User: The target is nicotinamidase.

Target sequence: MTKMGGKKIVVIVDMQNDFIDGALGSKEAPQIVEGCVKKVAKAYEDGDQVIFTRDTHYDDTYMNSEEGKNLPVVHCIEDSYGWNIASAFGNYTSNSVRLNKETFGSVQLGQRIAEMCARDKSIESVELCGLCTDICVISNALLIKAFNPNLPIYVDAACSAGVTPESHDTAIKAMEACQIHILNKGKEPWRE

Starting minibinder: SEEEEIKAIVKELMREAGELINDLQQMLRDAGDDVDSDRVQLIRAIIRALQYLIRLFMQYLRQ

Predicted starting complex, target first:
């Protein structure tokens, strides 16, 4: 049932196998998968828009990039198992927009959201979750804000995970200082 | 400097750990449905240790 009032855009950031249980996996990342799937399911029920981002790299270029020089762990190679969005998302993945990016923050995502909001005034907010809070989630939240500064932006802390719990908390504080609205702070399923 | 030499070693270890994780994950996918065998559990434990090592190195490099 579509809720009365405005819609939102839900951005599922980089919920890919390499970030969950692959080369850049962590103890925390697997624990947010169920919450992210539920968020997408709710978005579909409410008539909200869903966008998945995919970190995307190539074998012949990653290690020579600035990112690869600073993080020499090959990951999310296009069409690899590690690049795929987690299978728990099922048909939501194929039925939703998927934006590939070679960078932490995606200029394409920021531009697309601004265009969507210009064309559909019923879109009243953006909500992000996924991996990693302290890298790609914060980068895209700030980019979206730069492209559309009057758009309320939310990040669901309970559906996000950083490189560590400490760096996640640091990123949450930084986003709050930038007037991004944090949902479920302190309720992360991996928090001990 | 000594610090630059240590960082280079850390980066090389990260690269090797990532490659090994990919190989081990492929072994798990190739093994199919024997998810509770002692061998599968050992491979999963090794992957977790390597993932932790990469995260520790990421923290070191951020200093």
């Amino acid at each position: 049932m579509t809720k009365m009032g405005g819609k939102k855009i839900v951005v599922i950031v980089d919920m890919q196998n390499d970030f969950i249980d692959g080369a850049l996996g962590s103890k925390e990342a697997p624990q947010i998968v169920e919450g992210c799937v539920k968020k997408v399911a709710k978005a579909y029920e409410d008539g909200d828009q869903v966008i998945f981002t995919r970190d995307t790299h190539y074998d012949d270029t990653y290690m020579n990039s600035e990112e690869g020089k600073n993080l020499p762990v090959v990951h999310c190679i296009e069409d690899s198992y590690g690049w795929n969005i987690a299978s728990a998302f099922g048909n939501y993945t194929s039925n939703s927009v998927r934006l590939n990016k070679e960078t932490f923050g995606s200029v394409q995502l920021g531009q697309r959201i601004a265009e969507m909001c210009a064309r559909d005034k019923s879109i009243e907010s953006v909500e992000l979750c996924g991996l990693c809070t302290d890298i790609c989630v914060i980068s895209n939240a700030l980019l979206i804000k730069a492209f559309n500064p009057n758009l309320p932006i939310y990040v669901d802390a309970a559906c996000s995970a950083g490189v560590t719990p400490e760096s996640h908390d640091t990123a949450i504080k930084a986003m709050e200082a930038c007037q991004i609205h944090i949902l479920n702070k302190g309720k992360e399923p991996w928090r001990e | 400097s000594e610090e630059e030499e240590i960082k280079a070693i850390v980066k090389e270890l990260m690269r090797e750990a990532g490659e090994l994780i990919n190989d081990l994950q492929q072994m798990l996918r190739d093994a199919g449905d024997d998810v509770d065998s002692d061998r599968v559990q050992l491979i999963r434990a090794i992957i977790r240790a390597l993932q932790y090592l990469i995260r520790l190195f990421m923290q070191y490099l951020r200093q």

All structures and binding effects discussed here are predicted by computation rather than measured in a laboratory. What does N22T/Q25N/D38P do in the first trial?

Model: It is predicted to be beneficial and becomes the parent sequence. On binder helix 1, the shorter N25 keeps the hydrogen bond to the backbone of target D21. T22 grazes only target A23, where asparagine also brushed D18 and V74. Position 38 has no stable target contact either way, so the contacts do not explain the gain.

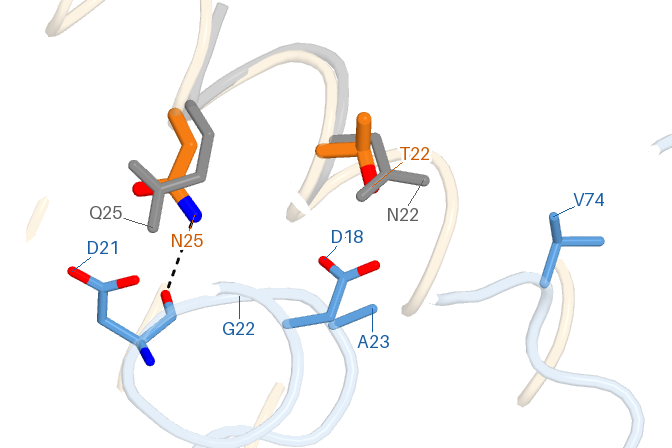
Q25N and N22T near target D21 and A23, with old side chains gray, new ones orange and target residues blue. The close-ups each come from a single predicted structure, whose polar contacts are dashed; a bond that most other predictions lack is treated as absent in the text.

User: What about R29K/Q51R/R55L?

Model: Predicted affinity is much lower, and the parent sequence stays. On helix 2, R51 retains glutamine's hydrogen bonds to the target backbone at D21 and G22. L55 rests against target T164, giving up arginine's backbone bond to G25 and its contacts with S26 and V163. K29 only skims target Y81, against which arginine lay. Leucine's side chain cannot donate a hydrogen bond, which may contribute.

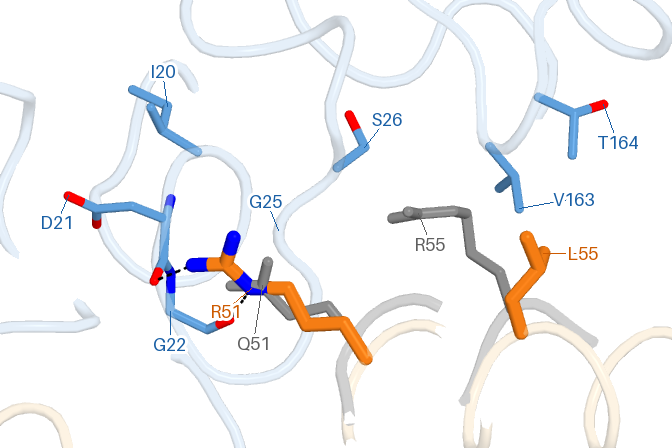
Q51R and R55L beside target D21, G22, G25, V163 and T164.

User: How does R15V/R55Q/R62E fare?

Model: It is inferior by the score and is dropped. E62 loses the salt bridge to target D134, whose negative charge it now shares. Q55 bonds to the backbone of target V163 instead of G25. V15 touches target P72, but the backbone bond to that residue and the contact with M63 are gone. Any of these could matter.

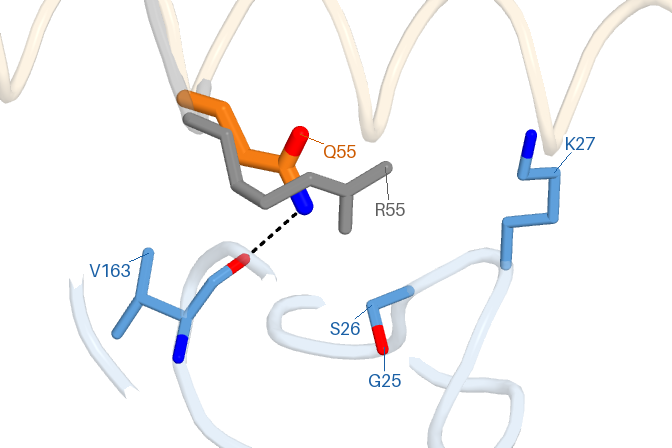
R55Q with target G25, S26 and V163.

User: And N25P/I47T/Q51L?

Model: This is predicted to be severely damaging. The binder cannot be placed reliably, so its new contacts are unknown. In the parent sequence, N25 and Q51 both bond to the backbone of target D21, which I47 lightly touches. Neither proline nor leucine can supply those side-chain bonds, and proline may also distort helix 1.

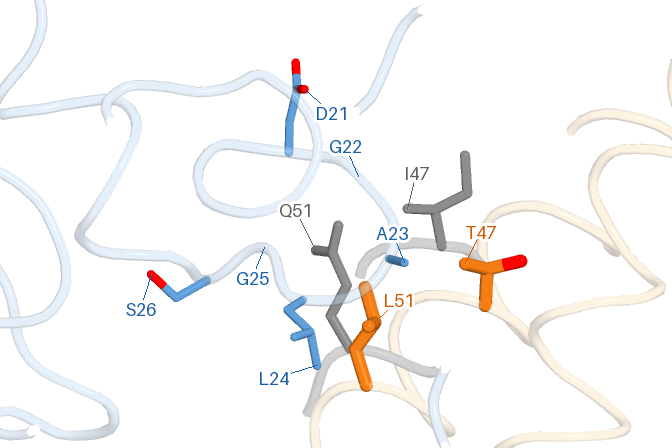
Q51L and I47T near target D21, G22 and G25.

User: What happens with R29N/R55K/Q59P?

Model: The trial is far inferior by the score. K55 keeps the positive charge but shifts its backbone bond from target G25 to V163. N29 hardly reaches target Y81, and P59 loses a faint contact with target T164, although binder L61 now meets target P72. A proline within helix 2 is a plausible liability.

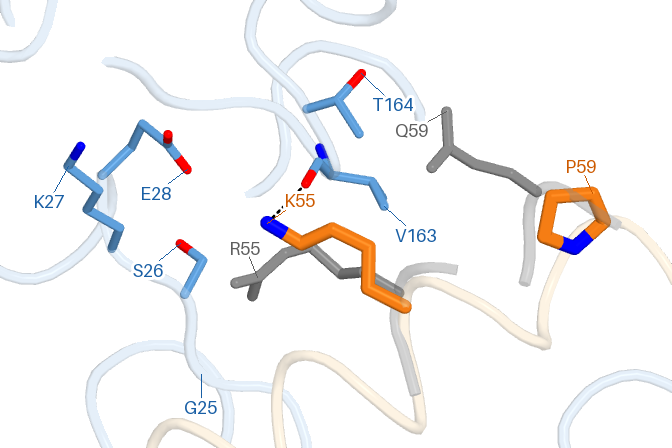
R55K and Q59P with target G25, V163 and T164.

User: What is the effect of N25L/I54V/M58F?

Model: It is predicted to be neutral, so the parent sequence stands. The aromatic F58 keeps methionine's contacts with target L71 and V163 and adds I135, while binder R62 gains contact with target V163 and a hydrogen bond to S167. However, the smaller V54 only brushes target V73. L25 exchanges the bond to target D21 for contact with G22, which binder I21 loses. Gains and losses may cancel.

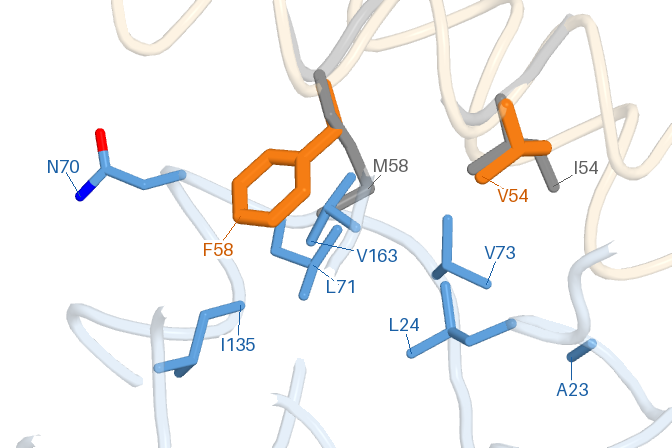
M58F and I54V among target L71, V73, I135 and V163.

User: How about K11A/R29Q/Q51A?

Model: These mutations are predicted to be strongly deleterious, and no trustworthy arrangement of the complex emerges. Alanine removes the groups that bond K11 to the backbone of target K69, and Q51 to target D21 and G22. The arginine lying against target Y81 goes too. Losing anchors on both helices probably contributes.

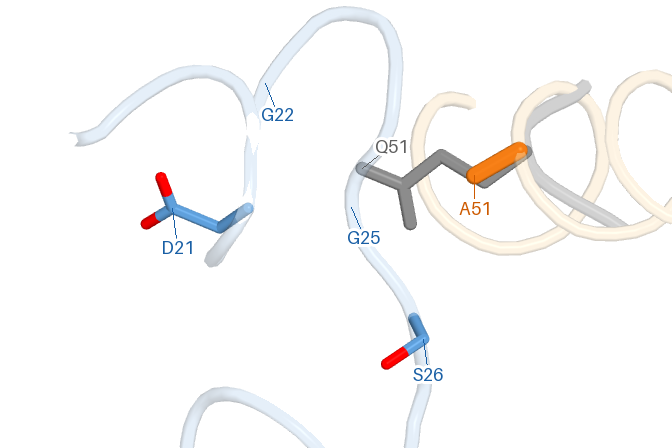
Q51A beside target D21, G22 and G25.

User: What does K7R/N25Q/R62W give?

Model: It is predicted to be tolerated, with no real change, and is not kept. W62 trades the salt bridge to target D134 for packing against V163 and S167, and binder R55 gains a bond to the backbone of target L24. Q25 still bonds to target D21, and position 7 remains without a lasting contact. The salt bridge thus appears replaceable.

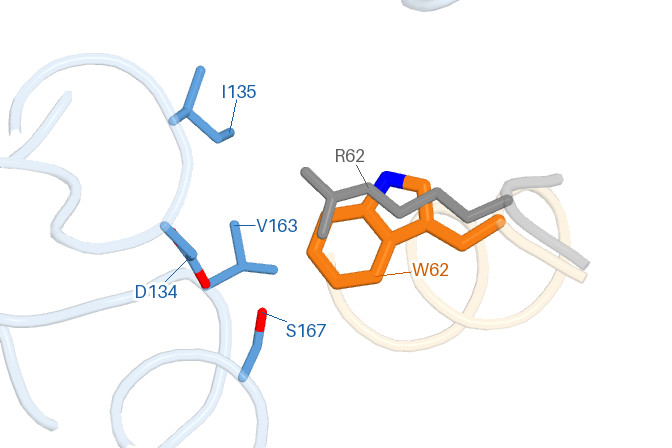
R62W with target D134, V163 and S167.

User: And R29M/R55F/R62W?

Model: Here predicted affinity is far lower. M29 preserves the contact with target Y81, and W62 again swaps target D134 for V163. F55 lies against target T164, losing the G25 bond and the S26 and V163 contacts. Since R62W is tolerated in the previous trial, R55F is the likeliest cause, though it is not tested alone.

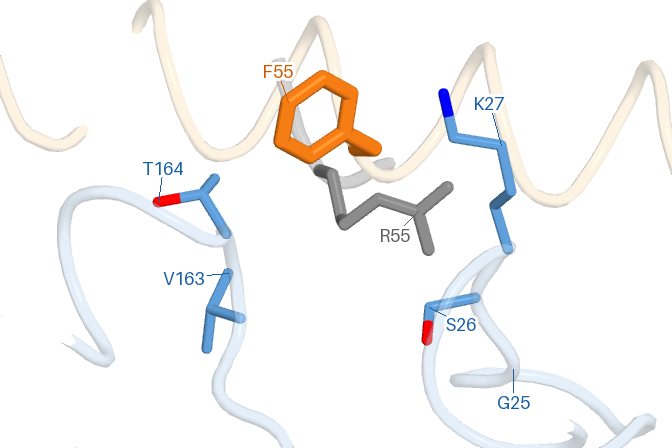
R55F near target G25, S26, V163 and T164.

User: How does I21V/I54M/R55L compare?

Model: By the score, it is inferior to the parent sequence. V21 still contacts target G22 and A23, and M54 still meets target V73. L55 again leaves target G25, S26 and V163 for T164, and binder M58 also loses V163. This suggests that a hydrophobic side chain is a poor substitute for arginine, which can both pack and bond to loop backbone.

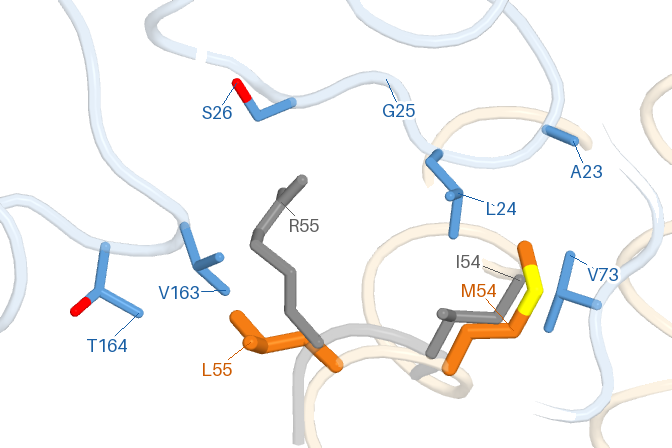
R55L and I54M with target G25, V73, V163 and T164.

User: What comes of F57G/Q59V/R62W?

Model: It is predicted to be advantageous and becomes the new parent sequence. W62 lies against target V163 and S167 in place of the D134 salt bridge, and binder R55 gains the bond to target L24. Position 57 has no stable target contact before or after, and V59 skims target T164 as glutamine did. Binder M14 loses its contact with target P72, and R15 its backbone bond there. The same tryptophan contacts appear in a neutral trial, so they do not by themselves explain the gain.

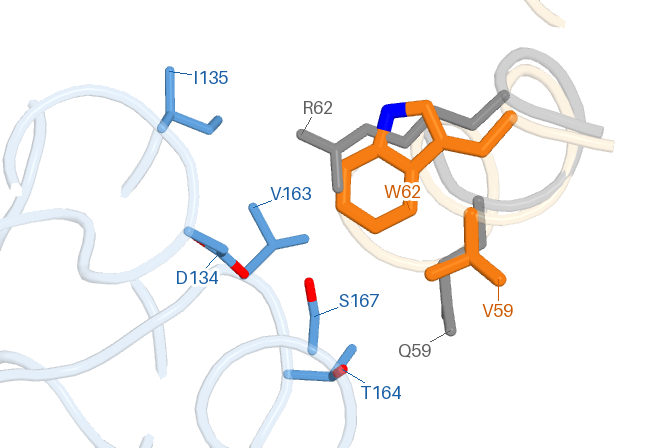
R62W and Q59V near target D134, V163, T164 and S167.

User: What about M14I/I54F/W62T?

Model: It is far inferior by the score, with no dependable model of the bound state. In the parent sequence, M14 and I54 both touch target V73. A branched residue at 14 and a bulky ring at 54 may fit poorly there, while threonine offers much less surface than tryptophan to target V163 and S167.

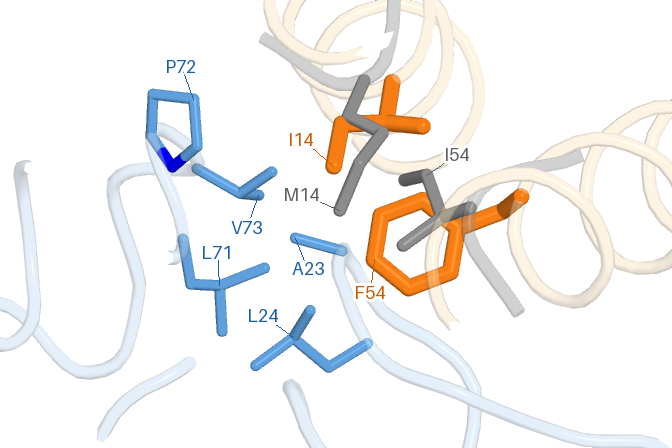
I54F and M14I around target L71, P72 and V73.

User: How does K11F/R55N/V59S turn out?

Model: The combination is predicted to be highly damaging. F11 touches target K69 and P72 but lacks lysine's hydrogen bond. The short N55 merely grazes target G25 and S26, losing the backbone bonds to L24 and V163, and S59 loses the slight touch on target T164. Binder M14 regains target P72, but M58 and W62 both leave target V163, and W62 also leaves S167. R55 may help hold this part of helix 2 against the target.

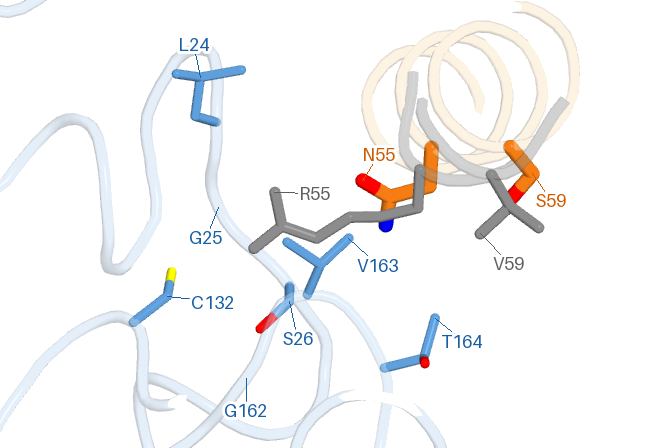
R55N and V59S with target L24, G25, V163 and T164.

User: And I21M/N25I/L61V?

Model: Predicted affinity is lower. M21 keeps target A23 but loses G22, which I25 touches instead of bonding to target D21. V61, like leucine, only brushes target N70. Binder W62 leaves target V163 and S167 for a backbone bond to N70, binder M14 moves from target V73 to P72, and binder R15 joins it there. Losing the D21 bond is tolerated in the N25L trial, so these wider shifts may matter more.

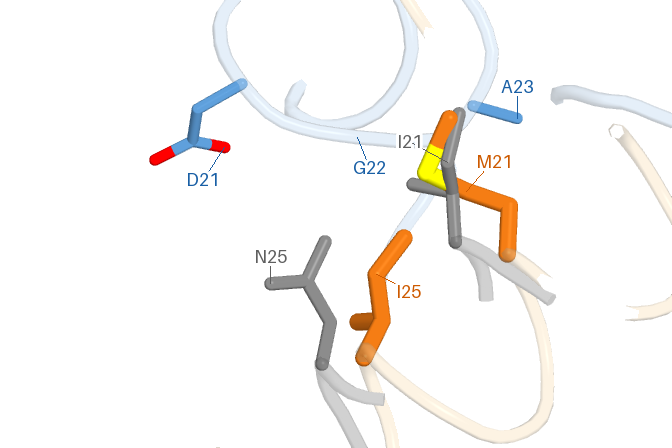
I21M and N25I beside target D21, G22 and A23.

User: What does K11L/Q51L/W62L do?

Model: It is predicted to be strongly deleterious. L11 keeps target P72 but loses the K69 bond, L51 touches target A23 and G25 without bonding to D21 or G22, and L62 makes no lasting contact. Binder M14, I21 and N25 also lose their links to target V73, G22 and D21, respectively. A new salt bridge from binder R55 to target E28, and contact between binder R15 and target P72, apparently cannot compensate.

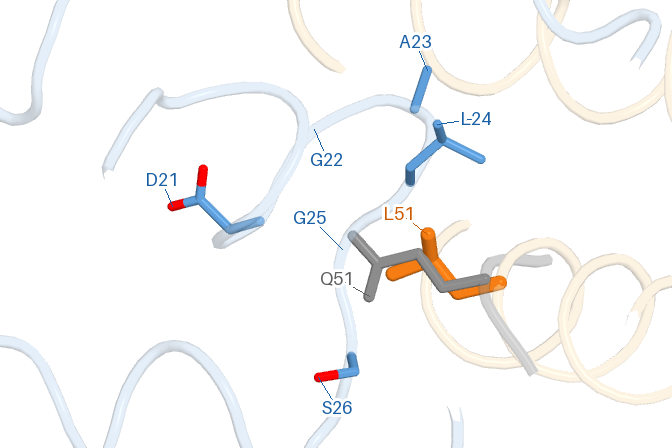
Q51L with target D21, G22, A23 and G25.

User: Which design is best overall?

Model: The one carrying N22T/Q25N/D38P/F57G/Q59V/R62W, which is superior to the start by the score and has a confidently predicted interface.

Final sequence: SEEEEIKAIVKELMREAGELITDLNQMLRDAGDDVDSPRVQLIRAIIRALQYLIRLGMVYLWQ

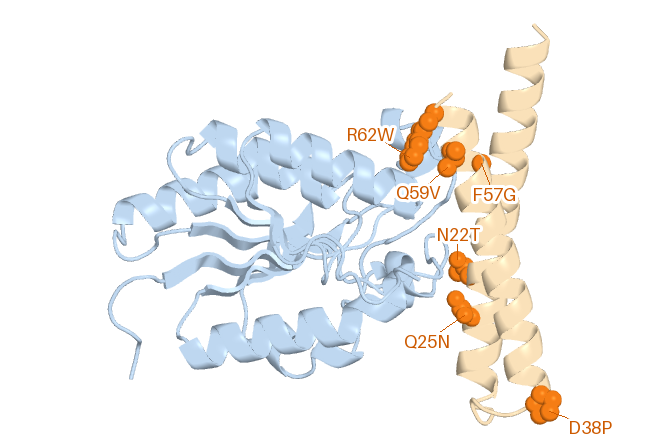
The final complex, with the target pale blue, the binder pale orange and side chains that differ from the start as orange spheres.

User: What does this target want from a binder?

Model: The predictions favor side chains that donate hydrogen bonds to the target's loop backbone, above all glutamine at 51 for target D21 and G22, and arginine at 55 for target L24 and V163. Every trial replacing either fares worse, though always alongside other mutations. Binder K11 bonds similarly to target K69, and N25, seemingly more dispensable, to target D21.

Around these, the models favor hydrophobic contact: binder M14 and I54 on target V73, I21 on target G22 and A23, and M58 on target L71 and V163. The long binder side chains R15 and R29 rest on target M63 and Y81. Position 62 accepts arginine for target D134 or tryptophan for target V163 and S167. The predictions argue against replacing the donors at 11, 51 and 55 with hydrophobic residues, shrinking residue 62, or putting proline at helical positions 25 and 59.